The target is ATP synthase subunit delta from the Patescibacteria group.

Target sequence: MKIASKQYAESLYQAVQNKNDSRIKDAIKIFFQILVQNNDLSKADEIINEFVKIWNKENGIIEAGVESAKTLDNNIIKLLNNYIIKLSGAKTVILNQKINKDILGGVIIKYGDKILDGSLRMRLGELRRSLVI

Starting minibinder: QNEKVKRNRRARRLARRLLLLPGLYEKLKKRAEEEGEDMTEEEFMKKLFKKFDEEVEEEEEEEQ

Folding the sequences together gives this model.
Amino acid sequence: MKIASKQYAESLYQAVQNKNDSRIKDAIKIFFQILVQNNDLSKADEIINEFVKIWNKENGIIEAGVESAKTLDNNIIKLLNNYIIKLSGAKTVILNQKINKDILGGVIIKYGDKILDGSLRMRLGELRRSLVI
Amino acid sequence: QNEKVKRNRRARRLARRLLLLPGLYEKLKKRAEEEGEDMTEEEFMKKLFKKFDEEVEEEEEEEQ
Repeated sequence: MKIASKQYAESLYQAVQNKNDSRIKDAIKIFFQILVQNNDLSKADEIINEFVKIWNKENGIIEAGVESAKTLDNNIIKLLNNYIIKLSGAKTVILNQKINKDILGGVIIKYGDKILDGSLRMRLGELRRSLVI
Repeated sequence: QNEKVKRNRRARRLARRLLLLPGLYEKLKKRAEEEGEDMTEEEFMKKLFKKFDEEVEEEEEEEQ
């Protein structure tokens, strides 16, 4: 029997719904036994990735990567968070910051299948346009 | 809302707990082979899950 990683992930998602932490731990153990029995342990990383995708979709959560040459201050992080919420329609955004010194300036934002170059440049452009009458 | 943040934290905890098991499985499998241990799959899984429970308890203590 061949089971795709997405099918495993959906099954795990259903198995942990409406359970306390103790029952969730037991569900994880049973799920692991099934992976071993089916000789699918090598799929574990893919299954976890698919599980997180299902969880985020069902809960209105989007994960976004932010790359910048320097650590961003909290004010810029708040602006980026609100900007991505506006663009994506998500209820919640999780920003994952990464320093990339090869960037000459600004930020690169990645969420879903989208890449946005120059978020700081884009934010400054928005501010300039809001001030021009 | 706070509910969505709590659910996201639960997903991350679940993913971390799942990631523990493949590593523990391989580590214990190698040790058993090196020591020449001859145990049933049931005995091995019991030992594995004991180690898993210990790792989870340590994480919970550190999170306080």

All structures and binding outcomes here are computed predictions, not measurements.

The first trial changes the binder's arginine 7 to leucine, arginine 10 to methionine and phenylalanine 49 to leucine. It underperforms the starting design in silico. Neither arginine has a stable contact to lose, whereas Phe49 rests against the target's Lys29, Phe32 and Gln33. Losing that ring may matter, but the variant cannot be placed reliably, so the cause is uncertain.

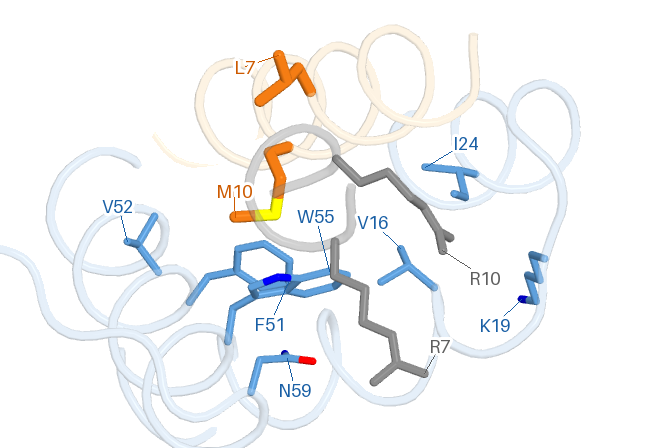
Arginine 10 to methionine and arginine 7 to leucine, overlaid on the starting pose near target Lys19, Trp55 and Asn59, with old side chains gray, new ones orange and target residues blue. Only one of the repeated predictions is pictured each time, with dashes for its possible hydrogen bonds; only those that persist from model to model count as bonds in the text.

Trial 2 takes the starting design's arginine 7 to alanine, asparagine 8 to histidine and arginine 10 to isoleucine. This underperforms by a wide margin in silico, with no dependable binding mode. Of these residues, only Asn8 has a steady partner beforehand, the target's Ile61, and the contacts don't reveal which change is costly.

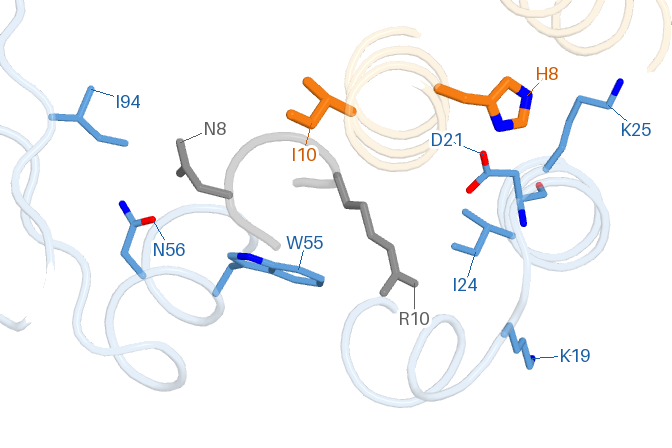
Arginine 10 to isoleucine and asparagine 8 to histidine, overlaid on the starting pose near target Lys19, Trp55 and Ile94.

Trial 3 changes only alanine 11 to threonine, and the variant heavily underperforms in silico. Ala11 sits in the binder's first helix against the target's Trp55, and with threonine the complex is no longer convincingly predicted. Threonine branches right beside the backbone, which helices tolerate poorly, and its hydroxyl may also be unwelcome on this nonpolar surface.

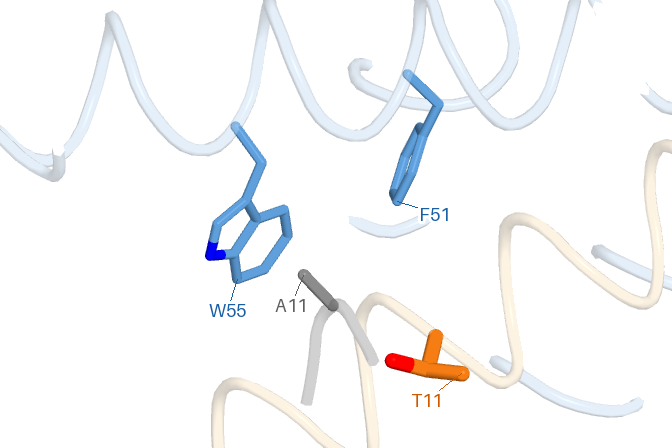
Alanine 11 to threonine, overlaid on the starting pose beside target Phe51 and Trp55.

Trial 4 combines alanine 11 to methionine, leucine 14 to isoleucine and alanine 15 to lysine. In silico it greatly outperforms the starting design and becomes the current lead. Met11 keeps the contact with the target's Trp55 and reaches Val52. Where Leu14 met just Ile24, Ile14 also meets the target's Val16, Phe51 and Trp55. Lys15 lies against target Ile48, which alanine only grazed.

The binder's Phe49 slips off the target's Phe32 and Gln33, but fuller coverage of the hydrophobic patch probably outweighs that. The credit belongs to the changes as a group.

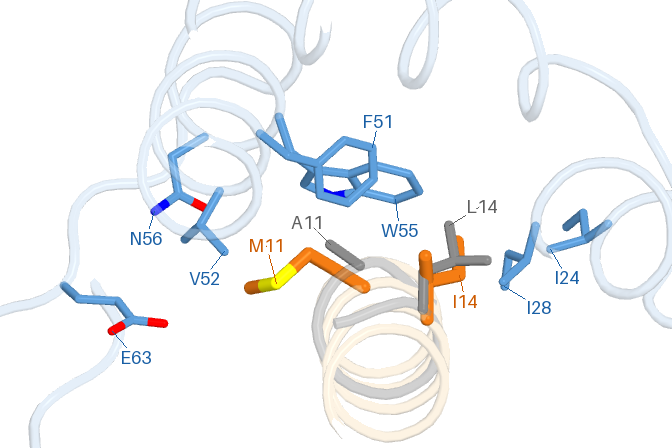
Leucine 14 to isoleucine and alanine 11 to methionine, with target Ile24, Phe51, Val52 and Trp55.

In trial 5, arginine 7 goes to lysine, isoleucine 14 to leucine and leucine 21 to asparagine. The result badly underperforms the current lead in silico, and its placement is uncertain. The changes disturb Arg7's hydrogen bond to target Asn59, Ile14's broad packing and Leu21's contact with target Phe32. Leucine at 14 was workable in the starting design, so polar asparagine facing an aromatic ring is a reasonable suspect.

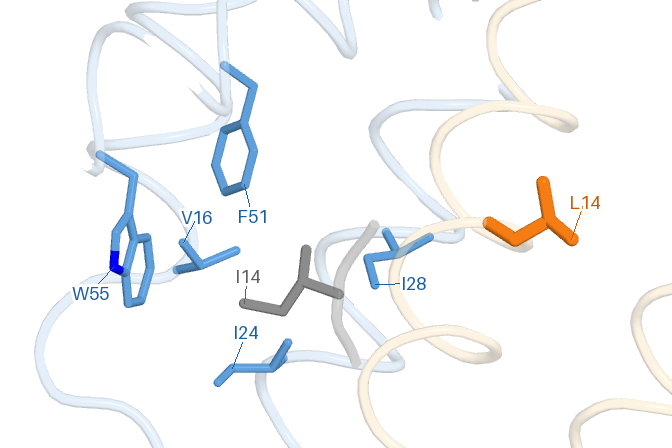
Isoleucine 14 to leucine, overlaid on the lead's pose among target Val16, Ile24, Phe51 and Trp55.

Trial 6 trims arginine 10 to alanine. It performs about level with the current lead in silico and is not kept. Alanine still touches the target's Trp55 but gives up a hydrogen bond to the Lys19 backbone and a salt bridge to Asp21. The binder's Arg17 now pairs with that aspartate, which may be why Arg10 is dispensable.

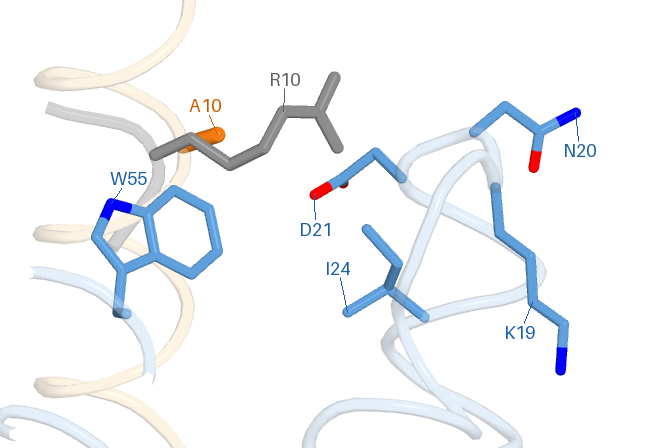
Arginine 10 to alanine, with target Lys19, Asp21 and Trp55.

Trial 7 changes lysine 4 to arginine, lysine 27 to leucine and leucine 48 to tryptophan. It underperforms severely in silico, without a trustworthy pose. In the current lead, Lys4 touches target Thr92, Lys27 has no regular partner, and Leu48, on the second helix, leans on target Phe32. Tryptophan could be too bulky there, though the other changes may contribute.

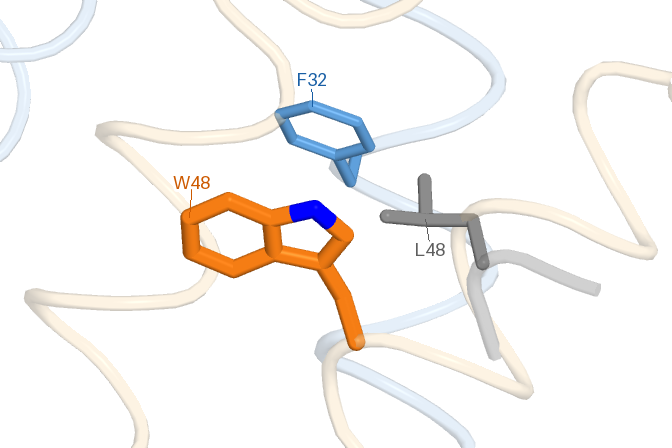
Leucine 48 to tryptophan, overlaid on the lead's pose next to target Phe32.

Trial 8 changes asparagine 8 to tyrosine, which outperforms the current lead in silico and replaces it. Asparagine only brushes the target's Ile94. Tyrosine spreads over Ile61, Glu63 and Ile94 on the target's strands and hydrogen bonds to Glu63. A ring with a polar tip seems well matched to this mixed surface. Next door, the binder's Arg7 trades its hydrogen bond with target Asn59 for a backbone hydrogen bond with Trp55.

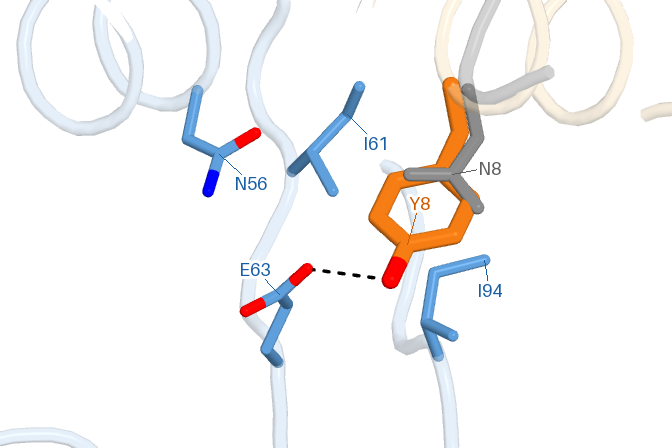
Asparagine 8 to tyrosine, with target Ile61, Glu63 and Ile94.

Trial 9 brings leucine 19 to phenylalanine, tyrosine 25 to phenylalanine and aspartate 53 to glutamate. The combination underperforms in silico. The old contacts survive: Phe19 with target Ile48, Phe25 with target Phe32, Val36 and Leu41, and Glu53 with target Lys25 and Lys29. However, Glu53 approaches the target's similarly charged Asp26, and the binder's Lys15 leaves Ile48 while its Leu18 gains Phe51. These small shifts don't clearly explain the drop.

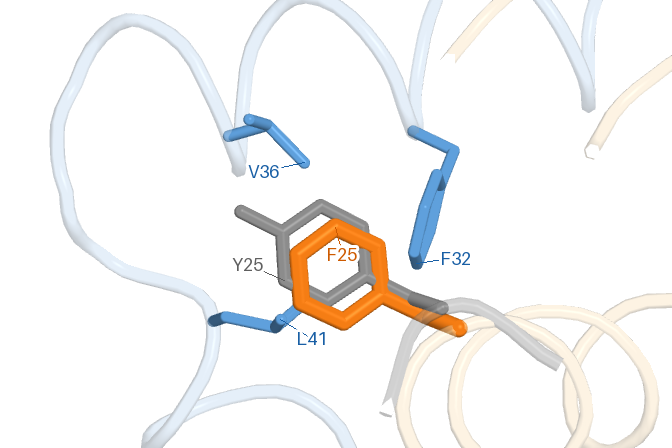
Tyrosine 25 to phenylalanine, with target Phe32, Val36 and Leu41.

For trial 10, tyrosine 8 becomes glutamine, methionine 11 becomes isoleucine and leucine 21 becomes glutamine. In silico the variant underperforms the current lead by a long way, and no reliable pose emerges. It removes the ring covering the target's strands and again offers target Phe32 a polar partner. Isoleucine at 11 also shares threonine's early branching, so it may fit poorly against target Val52 and Trp55. Any of these could be responsible.

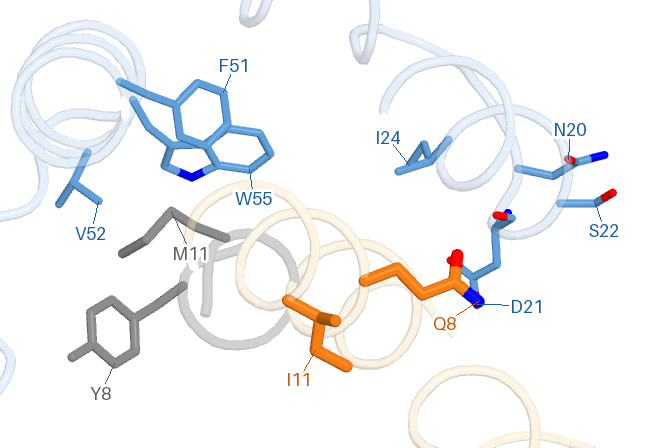
Methionine 11 to isoleucine and tyrosine 8 to glutamine, overlaid on the lead's pose with target Phe51, Val52 and Trp55.

Trial 11 changes lysine 4 to glutamate, arginine 7 to glutamine and phenylalanine 52 to tryptophan. It outperforms in silico and becomes the current lead. Glu4 adds the target's Ile61 to existing contacts with Lys91 and Thr92, and a negative charge should suit Lys91 better, although no salt bridge appears. Gln7 retains the backbone hydrogen bond and settles against target Trp55 and Asn59. The larger ring of Trp52 adds target Ile28 to Lys25 and Lys29.

Elsewhere, the binder's Phe49 regains target Phe32, Arg17 takes over from Arg13 in pairing with target Asp21, and Asp53 loses its salt bridge to target Lys25. Extra packing plausibly explains the gain, but no change is isolated.

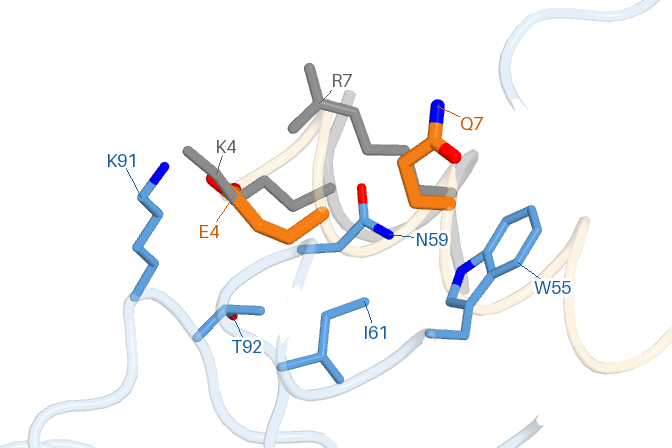
Lysine 4 to glutamate and arginine 7 to glutamine, with target Trp55, Asn59, Ile61, Lys91 and Thr92.

Trial 12 swaps glutamate 41 to asparagine. It roughly matches the current lead in silico and is set aside. Glu41 only skims the target's Val36 and asparagine makes no lasting contact, so this position appears peripheral.

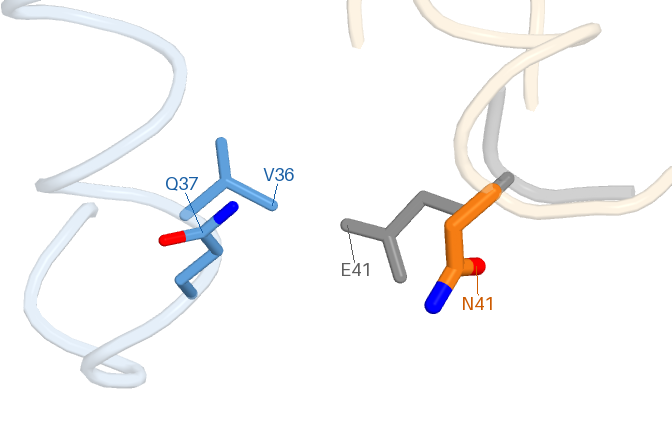
Glutamate 41 to asparagine, near target Val36 and Gln37.

Trial 13 takes glutamate 4 to arginine, glutamine 7 to valine and tyrosine 8 to isoleucine. It sharply underperforms in silico, leaving the binding mode unresolved. Arginine brings positive charge back toward target Lys91, valine replaces the side chain lying on target Trp55 and Asn59, and isoleucine cannot supply tyrosine's hydrogen bond to target Glu63. Together they probably loosen this end of the helix.

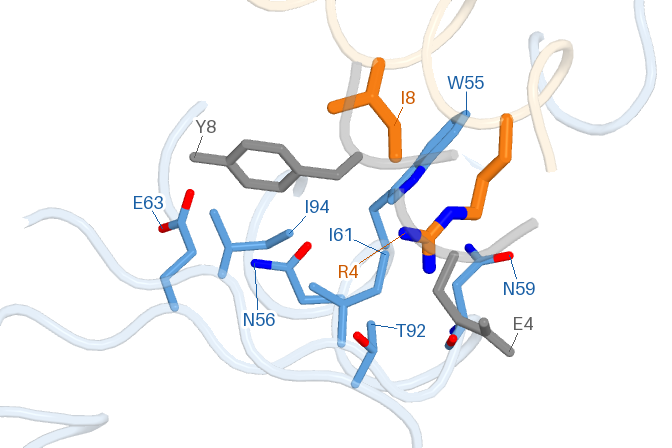
Glutamate 4 to arginine and tyrosine 8 to isoleucine, overlaid on the lead's pose near target Ile61, Glu63, Thr92 and Ile94.

Trial 14 changes tyrosine 8 to aspartate, tyrosine 25 to phenylalanine and tryptophan 52 to phenylalanine. This one underperforms the current lead in silico. Asp8 holds on to target Ile94 but loses Ile61 and Glu63. Phe52 no longer reaches target Ile28, and Phe49 leaves target Phe32, while Phe25 keeps the tyrosine's partners. The salt bridges rearrange, but reduced aromatic coverage seems the likelier cause.

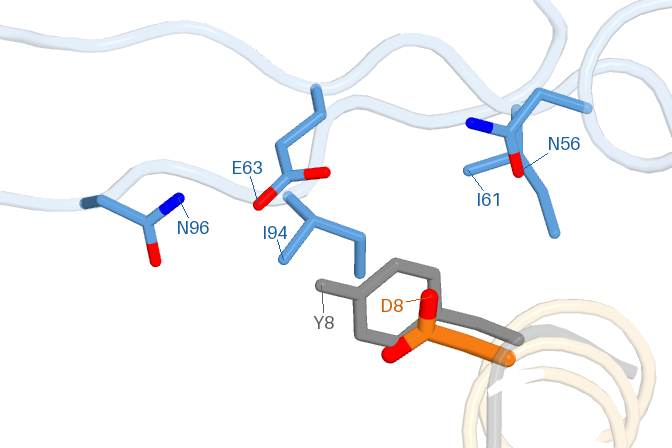
Tyrosine 8 to aspartate, with target Ile61, Glu63 and Ile94.

In trial 15, glutamate 4 goes to alanine, arginine 17 to valine and leucine 21 to tryptophan. The design underperforms drastically in silico. Ala4 retains only target Thr92, and Val17 exchanges the salt bridge to target Asp21 for contact with Ile28. Trp21 extends beyond target Phe32 to Val36 and Leu41, but the binder's Tyr25 and Met45 come off Phe32, and its Ile14 comes off target Val16. The big ring may be crowding out its neighbours, so a residue with more contacts need not improve the whole interface.

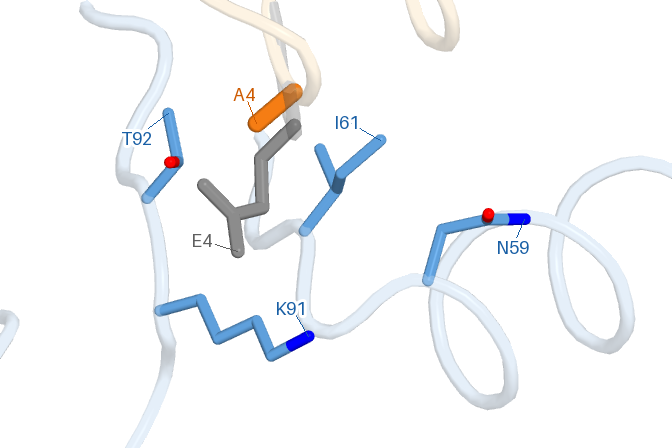
Glutamate 4 to alanine, with target Ile61, Lys91 and Thr92.

Trial 16 combines arginine 13 to glutamine, aspartate 53 to glutamate and glutamate 60 to isoleucine. In silico it is about even with the current lead, which stays. Position 13 hardly reaches target Asp21 either way, and Glu53 preserves the salt bridge to target Lys29. Ile60 gives up both an attraction to target Lys25 and a repulsion from Asp21, which may cancel.

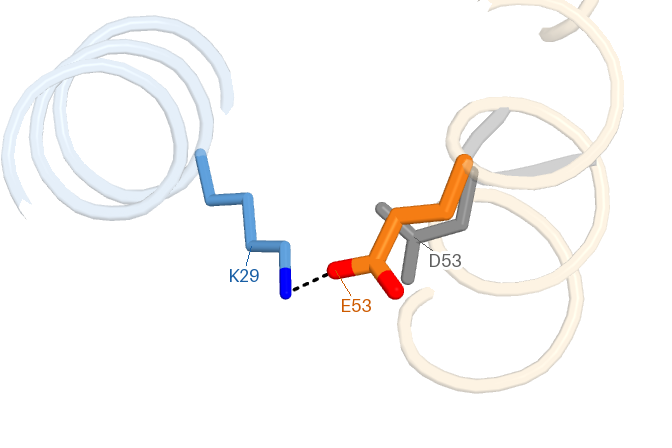
Aspartate 53 to glutamate, beside target Lys29.

The best design overall comes from trial 11 and carries the changes from trials 4, 8 and 11. It far outperforms the starting design in silico, with a confidently predicted interface.

Final sequence: QNEEVKQYRRMRRIKRRLLLLPGLYEKLKKRAEEEGEDMTEEEFMKKLFKKWDEEVEEEEEEEQ

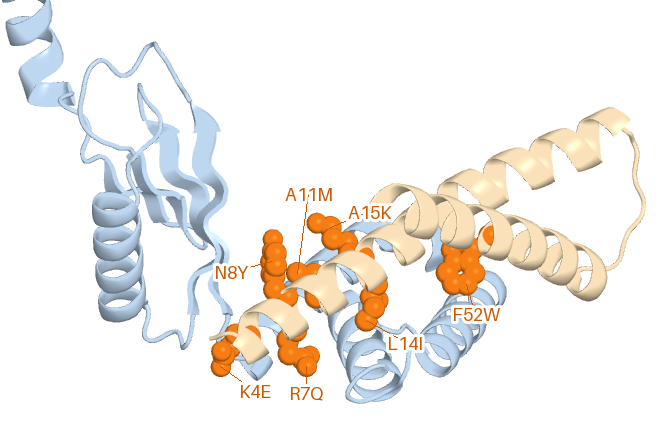
The whole final complex, with the target pale blue, the binder pale orange and side chains that differ from the start as orange spheres.

For this target, the predictions favor broad hydrophobic coverage from the binder's first helix. Met11 and Ile14 cover the patch around target Val52, Trp55, Phe51 and Ile24, while Lys15, Leu18 and Leu19 surround target Ile48. On the target's strands, the clearest preference is for tyrosine at binder position 8, which both packs and hydrogen bonds to Glu63. Acidic Glu4 and neutral Gln7 accompany it in the best design.

Around target Phe32, the predictions favor keeping the binder's Leu21, Pro22, Tyr25, Met45, Leu48 and Phe49. The second helix also supplies a large aromatic at 52 for target Ile28 and an acid at 53 for target Lys29. Binder positions 10, 13, 41 and 60 look more forgiving.

Threonine at binder position 11 is predicted to be harmful on its own. On weaker evidence from combined changes, the predictions also argue against isoleucine at 11, arginine at 4, giving up tyrosine at 8 or 25, polar amides at 21, and tryptophan at 21 or 48.